Biochemist: The target is endonuclease III from Thermofilum adornatum: MQKIAEAIKPAGLYAQKSQAIKSLALFLMENYGCQIELLLKQGPEKVKEELGKIRGIGSKTIDVLLANYGYPVLPIDTHVKRTSIRIGLAPPGSYEKMQAHLHKVFSPEKRLEAHLYLIKLGRTFCLPRNPKCNVCPVSALCCYYKNKPQK

The starting nanobody, numbered sequentially along its chain, is: QVQLQESGGGLVQPGGSLTLSCAASGYTSRIRKMGWFRQAPGKENEGVAAIAVVAGYPTYADSVKGRFTISRDNAKDTVYLRMNSLKPEDTAIYYCASARTVIGFLGNYDYWGQGTQVTVSS

The two are predicted to dock like this:
Amino acid sequence: MQKIAEAIKPAGLYAQKSQAIKSLALFLMENYGCQIELLLKQGPEKVKEELGKIRGIGSKTIDVLLANYGYPVLPIDTHVKRTSIRIGLAPPGSYEKMQAHLHKVFSPEKRLEAHLYLIKLGRTFCLPRNPKCNVCPVSALCCYYKNKPQK
Amino acid sequence: QVQLQESGGGLVQPGGSLTLSCAASGYTSRIRKMGWFRQAPGKENEGVAAIAVVAGYPTYADSVKGRFTISRDNAKDTVYLRMNSLKPEDTAIYYCASARTVIGFLGNYDYWGQGTQVTVSS
């Protein structure tokens, strides 16, 4: 449990869903001897195939795990989705379509950092309601702000 | 603690090749990323290449893309930097480094080796 919680801590899973954490722990104990790296080394497709079967573990959680172990993917949570749409980095769409657009924008080595910046942006300035566009560090580049009616 | 030992530096002619090695020892199970850095006389330290230990995904500085290859021997906790088409501006002390996170591929390393000199003389 603690070993697995430390491995998934960057994904935020352990803080949100105790049932999903239990299922992941049992899966790893039964199949990988509690060593998530053995699964991770098999590549993104295998990781998605096996972890995707676990209730409460979706595409975003799996991608956060992959990204934190060095796979060049940009996970999309609600903050990334909102900020990327508003700025104009990706159109609204499915998880996979939006990720494909973001992957064209951000080179492989920058994708995890971009994910973290977009989350921080969404938590601090680009709020769901009443975004703080006038003090947003990217307002000069932002389609939402440029197209916003005055008042 | 992690200890890093570089080897393979030396004198080489322009256009030549050289392979650096970095062996990691000690508490290596937490290493997530290893990289190569270099410092030429009078210049700041710069990142050259990095590799994610679990994923095996490499990253390169623009100045070395296509000429340098980073790789890792999974069995030996060793990373290599194969340097081809060497130029006088590649002359530097080359340092191996390791990190416990993959964030910032060319930044924020926890442990550093002693360095190995590479000299490309005309």
């Amino acid at each position: 449990m603690q070993k697995i919680a430390e491995a998934i801590k960057p994904a935020g899973l352990y803080a949100q869903k105790s049932q999903a954490i239990k299922s992941l722990a049992l899966f790893l104990m039964e199949n990988y001897g509690c060593q998530i790296e053995l699964l991770l080394k098999q590549g993104p497709e295998k990781v998605k195939e096996e972890l995707g079967k676990i209730r409460g573990i979706g595409s975003k959680t799996i991608d956060v795990l992959l990204a934190n172990y060095g796979y060049p993917v940009l996970p999309i949570d609600t903050h990334v989705k909102r900020t990327s749409i508003r700025i104009g980095l990706a159109p609204p769409g499915s998880y996979e379509k939006m990720q494909a657009h973001l992957h064209k924008v951000f080179s492989p080595e920058k994708r995890l950092e971009a994910h973290l910046y977009l989350i921080k942006l969404g938590r601090t300035f680009c709020l769901p309601r009443n975004p703080k566009c006038n003090v947003c560090p990217v307002s000069a580049l932002c389609c939402y702000y440029k197209n916003k009616p005055q008042k | 603690q992690v200890q890093l030992q570089e080897s393979g530096g030396g004198l080489v002619q322009p256009g030549g090749s050289l392979t650096l090695s970095c062996a990691a020892s000690g508490y290596t199970s937490r290493i997530r990323k290893m990289g190569w850095f270099r410092q030429a006389p009078g210049k700041e330290n710069e990142g050259v290449a990095a590799i994610a230990v679990v994923a095996g995904y490499p990253t390169y500085a623009d100045s070395v893309k296509g000429r340098f290859t980073i790789s890792r021997d999974n069995a030996k906790d060793t990373v290599y930097l194969r340097m081809n088409s060497l130029k006088p501006e590649d002359t530097a002390i080359y340092y191996c480094a390791s990190a416990r996170t993959v964030i910032g591929f060319l930044g924020n390393y926890d442990y550093w080796g002693q360095g190995t000199q590479v000299t490309v003389s005309s």

All structures and binding effects here come from modeling, and none has been tested experimentally.

Would the binder mutations V102A and I103G be a predicted gain or loss for binding?

Structural biologist: A loss. In CDR3, V102 rests against target N68 and G70, and I103 against L112 and L116. The alanine meets Y69 instead, and the glycine only grazes the target. Binder K65 gains a salt bridge to target E109, but that apparently cannot replace the hydrophobic packing. The starting design stays.

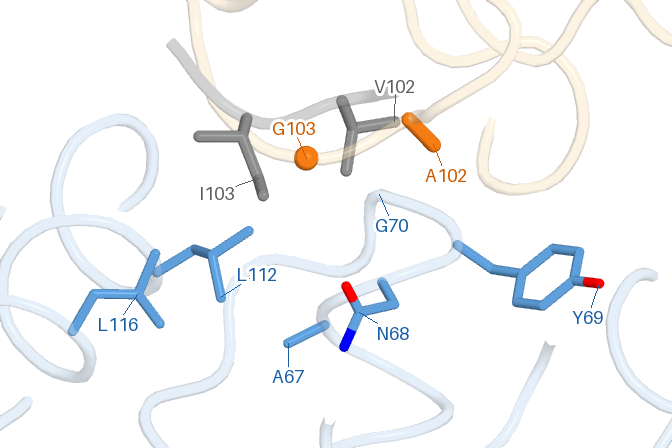
V102A and I103G near target A67 to G70, L112 and L116, with old side chains gray, new ones orange and target residues blue. Dashes in these pictures mark polar contacts in a single prediction; the text goes by what most predictions agree on, which may be fewer bonds.

Biochemist: Which direction does predicted binding move with Y57L and G107R?

Structural biologist: Upward. In CDR2, Y57 touches target P72 and P108, whereas leucine touches Y71 and P72. In CDR3, G107 has no steady contact, but arginine reaches target E113 for a salt bridge. Binder A52 loses its packing on target G70. The new charge pair is a plausible cause, though the mutations come together. Both enter the best design so far.

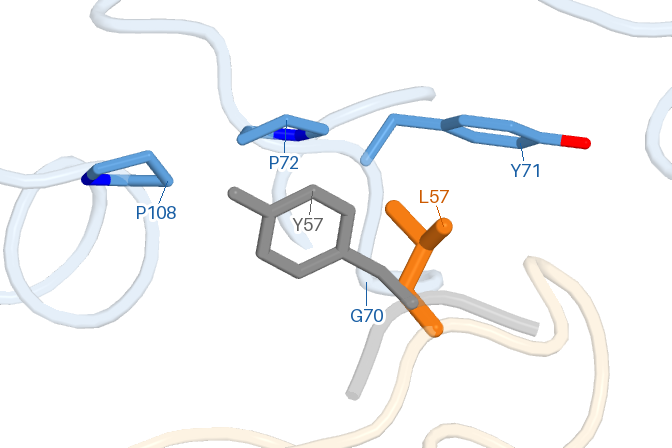
Y57L beside target G70, Y71, P72 and P108.

Biochemist: Say whether V54I with F105Y raises predicted binding.

Structural biologist: It doesn't; binding is flat. At CDR2 position 54, isoleucine covers the same target residues as valine: E37, L40, K41 and Y69. In CDR3, tyrosine keeps phenylalanine's contact with target E109 and adds a hydrogen bond to the target's G70 backbone. That brings no net benefit here, and neither mutation is kept.

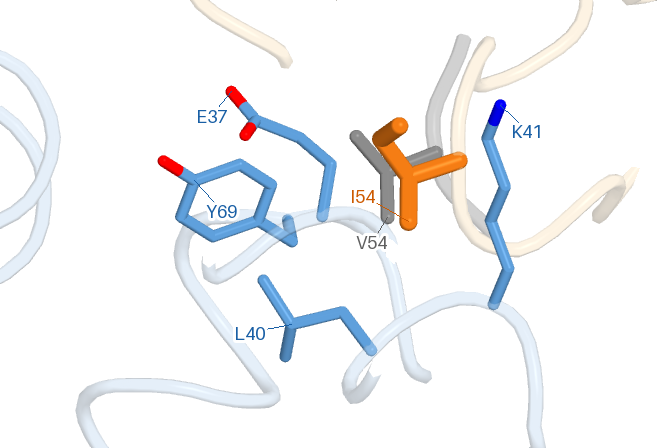
V54I among target E37, L40, K41 and Y69.

Biochemist: How do the predictions rate T59P with R100D: helps, hurts or neutral?

Structural biologist: Hurts, badly. T59 in CDR2 lies against target E109, while R100 in CDR3 has no lasting contact. The variant has no reliable bound structure, so its contacts are unknown. Proline could distort the backbone, or aspartate could be unwelcome near an acidic surface. Both are dropped.

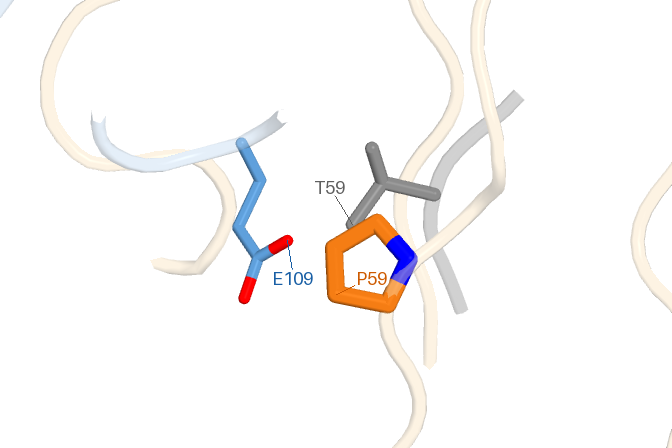
T59P next to target E109.

Biochemist: With T59P and I103R, is predicted binding stronger or weaker?

Structural biologist: Much weaker, again without a dependable model of the complex. Besides changing the residue against target E109, this trial puts a charge where binder I103 covers target L112, E113 and L116. Arginine might pair with the glutamate but is a poor match for two leucines. Either mutation could be responsible, and neither stays.

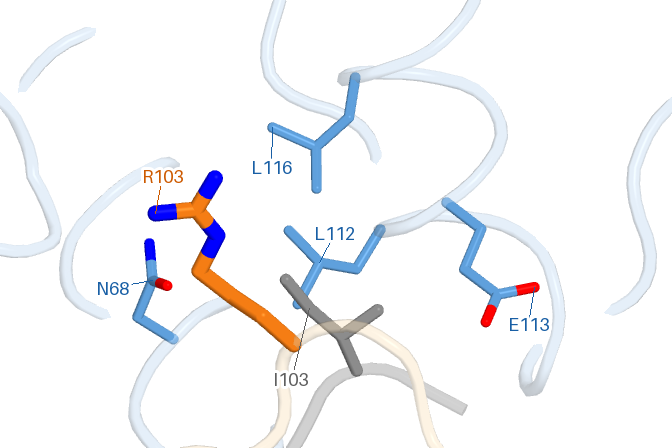
I103R with target N68, L112, E113 and L116.

Biochemist: Is T59P with F105Y a gain or a loss in the predictions?

Structural biologist: A large loss, and the pair is discarded. Both original residues touch target E109, but the variant cannot be placed with confidence. Since F105Y was tolerated alongside V54I, suspicion falls on T59P, common to all three of these setbacks. Proline lacks threonine's hydroxyl and backbone NH, and may disrupt the strand leaving CDR2.

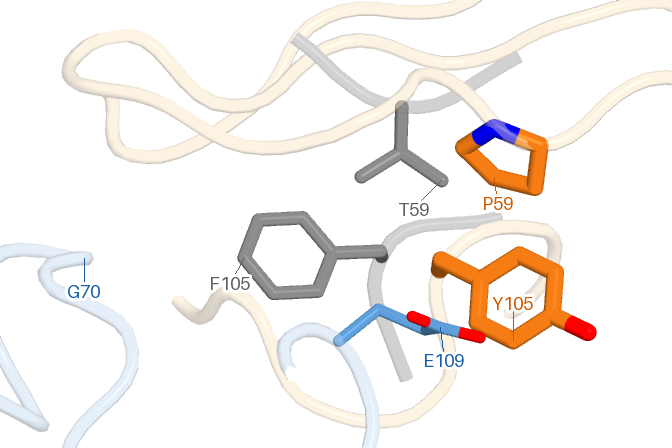
F105Y and T59P near target G70 and E109.

Biochemist: Where does modeled binding go with R30K and F105M?

Structural biologist: Nowhere; it stays flat. R30 in CDR1 forms a salt bridge with target E6, and F105 leans on target E109. Neither replacement holds a steady contact, which suggests those two interactions contribute little at this stage. The best design so far is unchanged.

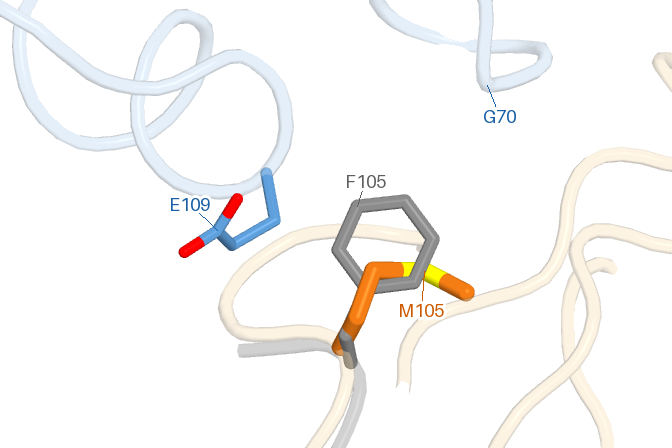
F105M near target G70 and E109.

Biochemist: Do A52V and V54N raise predicted binding?

Structural biologist: They don't; they lower it sharply, leaving no trustworthy bound arrangement. In CDR2, A52 just brushes target Y69 and G70, while V54 sits against L40, Y69, E37 and K41. Asparagine may be too polar for a spot that accepts valine or isoleucine, or the larger residue at 52 may crowd the loop. Neither is retained.

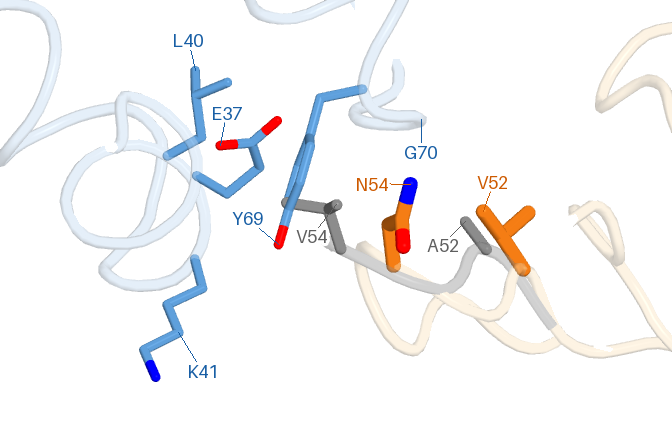
V54N and A52V with target E37, L40, K41, Y69 and G70.

Biochemist: Rate P58T with F105Y for predicted binding: helps, hurts or neutral?

Structural biologist: Helps. Y105 again bonds to the target's G70 backbone while staying against E109. CDR2 position 58 has no steady target contact before or after, but neighboring L57 shifts from target P72 onto P108 and E109. Removing proline may let the loop settle differently. F105Y brought no gain with V54I, so I cannot credit the hydrogen bond alone. Both mutations join the best design so far.

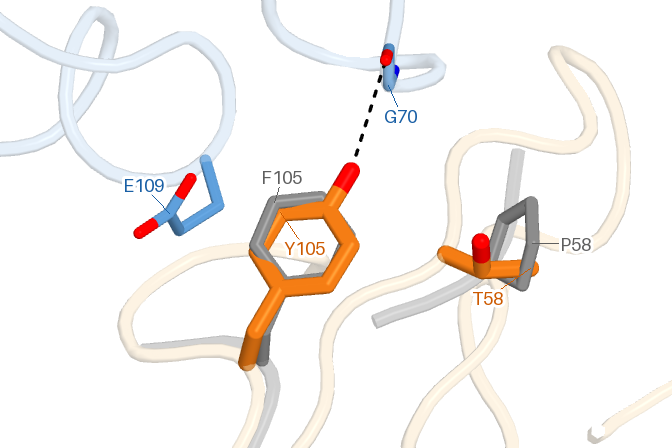
F105Y and P58T with target G70 and E109.

Biochemist: Pick the word for modeled binding with R32Q and L57T: stronger or weaker?

Structural biologist: Weaker. R32 in CDR1 makes a salt bridge with target E37, and both hydrogen bonds to and rests on target Y69. Glutamine keeps only the packing. Threonine at 57 trades leucine's contacts with target P108 and E109 for a hydrogen bond to the G70 backbone. Either change could account for the decline, and both are set aside.

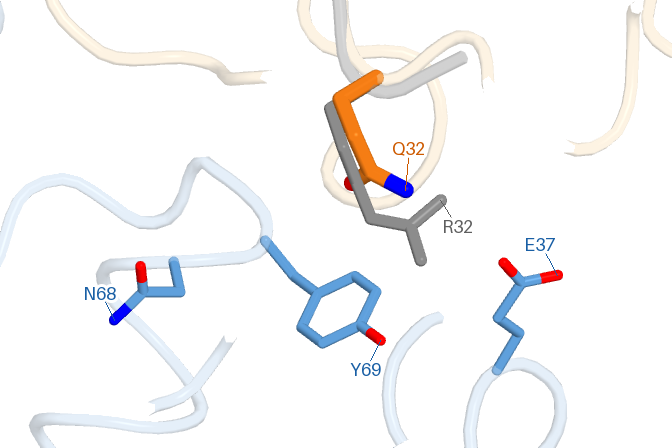
R32Q beside target E37, N68 and Y69.

Biochemist: Would A55L with L57Q be an expected gain or loss?

Structural biologist: A heavy loss, with no convincing complex to inspect. A55 in CDR2 nestles against target G70 and Y71, its backbone hydrogen bonded to that of Y69. So close an approach probably leaves little room for leucine. Glutamine also makes position 57 polar where it meets target P108, so the blame is unresolved. Neither is kept.

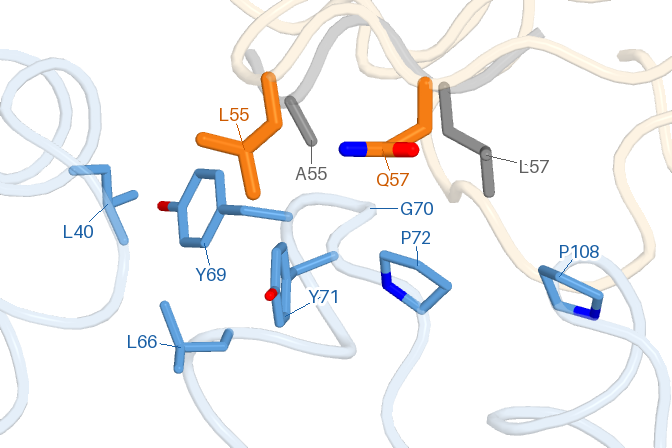
A55L and L57Q with target L40, L66, Y69 to P72 and P108.

Biochemist: Which way do I103T and G104L move predicted binding?

Structural biologist: Downward. In CDR3, threonine holds only target L112 out of isoleucine's L112, E113 and L116. Leucine at 104 presses on E113, which glycine scarcely reached, but binder R107 loses its salt bridge to that glutamate. The backbone bond from binder A55 to target Y69 also goes. The added bulk may displace more useful interactions, and the pair is dropped.

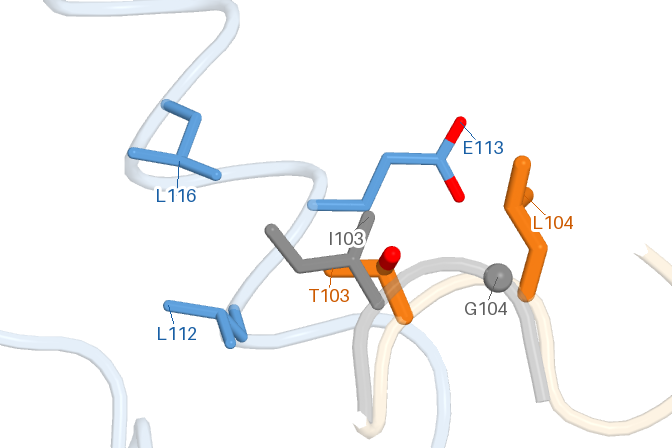
I103T and G104L against target L112, E113 and L116.

Biochemist: Say whether A55Q with G104K raises expected binding.

Structural biologist: It doesn't; it lowers it greatly, and no bound structure is reliable. Glutamine needs more space than A55 does against target Y69 to Y71. Lysine might seem suited to target E113, which G104 skims, but glycine may supply a backbone shape that CDR3 needs. These are inferences, and neither mutation carries forward.

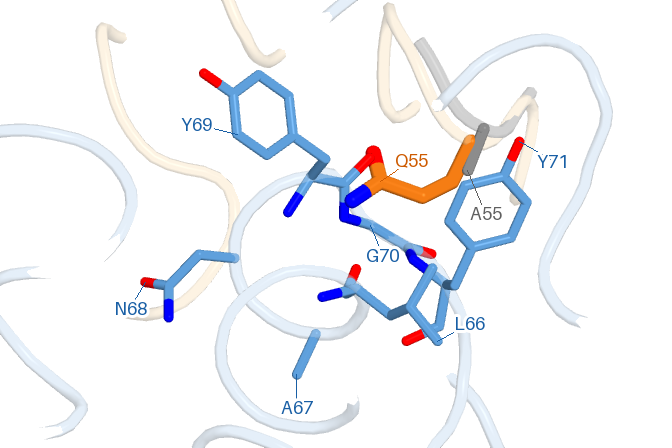
A55Q, with the variant laid onto the earlier design's pose, beside target L66 to Y71.

Biochemist: In the predictions, does R32I with I103V help, hurt or stay neutral?

Structural biologist: It is neutral. Isoleucine at 32 still lies on target Y69, though the hydrogen bond and the E37 salt bridge are gone. Valine at 103 keeps target L112 and E113 but misses L116. So the salt bridge seems dispensable, at least with a hydrophobic replacement, and a smaller branched hydrocarbon serves at 103. The best design so far stands.

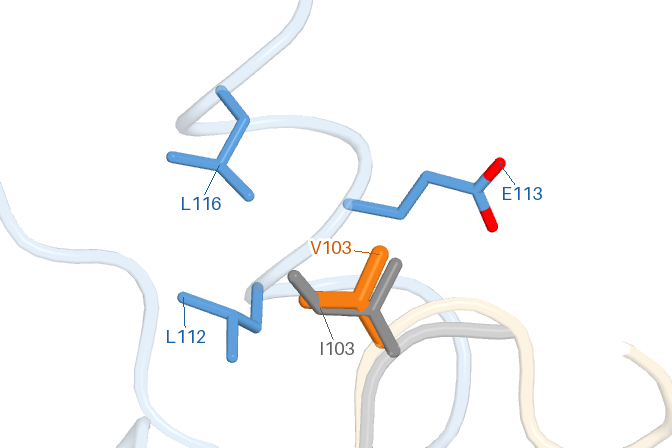
I103V against target L112, E113 and L116.

Biochemist: Is the S29N and Y105W variant predicted to bind more strongly or more weakly?

Structural biologist: More weakly. S29 in CDR1 only grazes target E37, and asparagine has no steady contact. Tryptophan stays on target E109 but hydrogen bonds to its backbone instead of G70's. Binder L57 and T59 both lose E109, and A55 loses its backbone bond to target Y69. The larger ring plausibly pushes CDR2 out of place. Neither mutation stays.

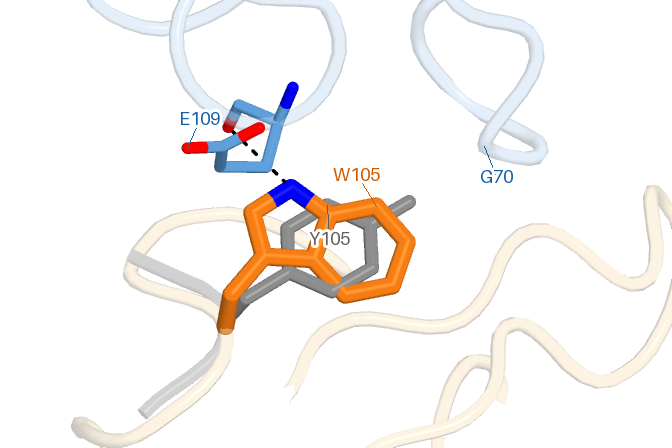
Y105W near target G70 and E109.

Biochemist: Are S29D and R32A a computed gain or loss?

Structural biologist: A loss, so both are discarded. Neither new residue holds on to the target. Unlike isoleucine, alanine at 32 gives up the packing on target Y69 as well as arginine's polar bonds. Aspartate at 29 also brings negative charge near target E37, which may contribute.

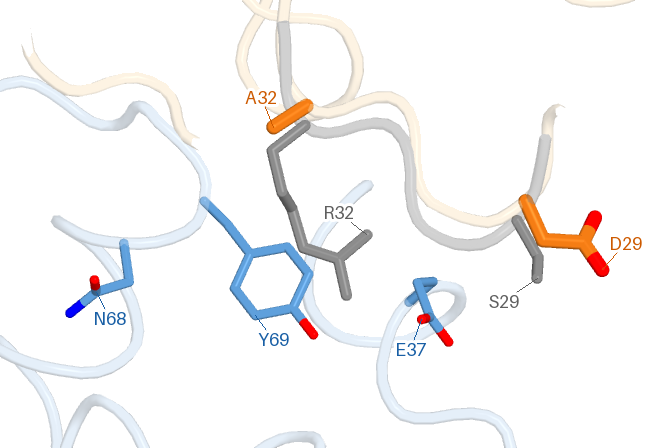
R32A and S29D near target E37, N68 and Y69.

Biochemist: Which direction does predicted binding take with A55P and G104K?

Structural biologist: Steeply downward, with no credible placement on the target. Proline has no backbone NH and restricts the loop, so it may spoil A55's fit and backbone bond to target Y69. But G104K, beside target E113, was also in an earlier large loss, so the two effects cannot be separated. Neither is kept.

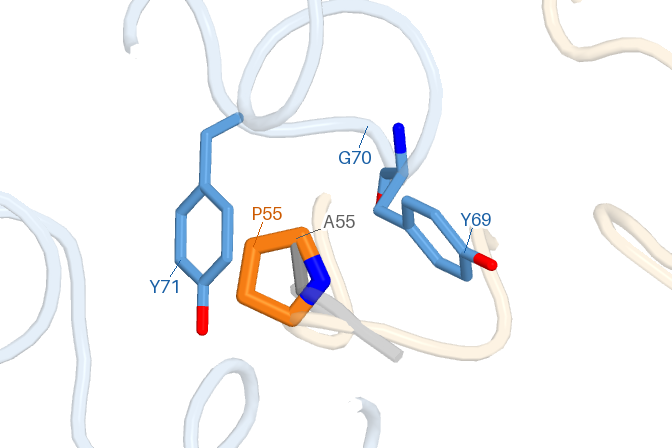
A55P, with the variant laid onto the earlier design's pose, next to target Y69, G70 and Y71.

Biochemist: Which design is best overall?

Structural biologist: The one carrying Y57L, P58T, F105Y and G107R. Its predicted binding is far better than the start's, although confidence in the modeled interface is only moderate.

Its sequence is: QVQLQESGGGLVQPGGSLTLSCAASGYTSRIRKMGWFRQAPGKENEGVAAIAVVAGLTTYADSVKGRFTISRDNAKDTVYLRMNSLKPEDTAIYYCASARTVIGYLRNYDYWGQGTQVTVSS

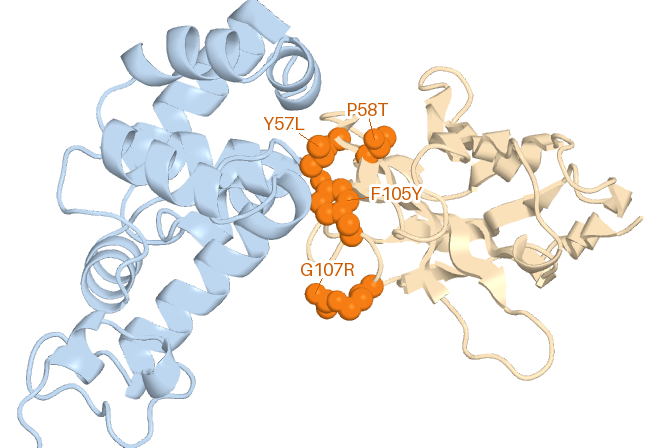
The whole final complex, with the target pale blue, the binder pale orange and side chains that differ from the start as orange spheres.

Biochemist: What does this target want from a binder?

Structural biologist: The predictions favor a close fit around target Y69 to Y71, with hydrophobic contacts on either side. On the binder, that means small alanine at 55, valine or isoleucine at 54 against target L40 and Y69, and arginine or isoleucine at 32 on Y69. Valine at 102 covers target N68 and G70, and isoleucine or valine at 103 covers L112.

Toward target P108, E109 and E113, they favor binder leucine at 57 and threonine at 59, supported by threonine at 58. Tyrosine at 105 offers a hydroxyl to the target's G70 backbone, and arginine at 107 complements E113.

They disfavor proline at binder position 59, replacing A55 or G104, polar substitutions at 54, 57 or 103, stripping the side chain at 32 or 103, and tryptophan at 105. Every mutation came with a partner, so these preferences are inferred from pairs.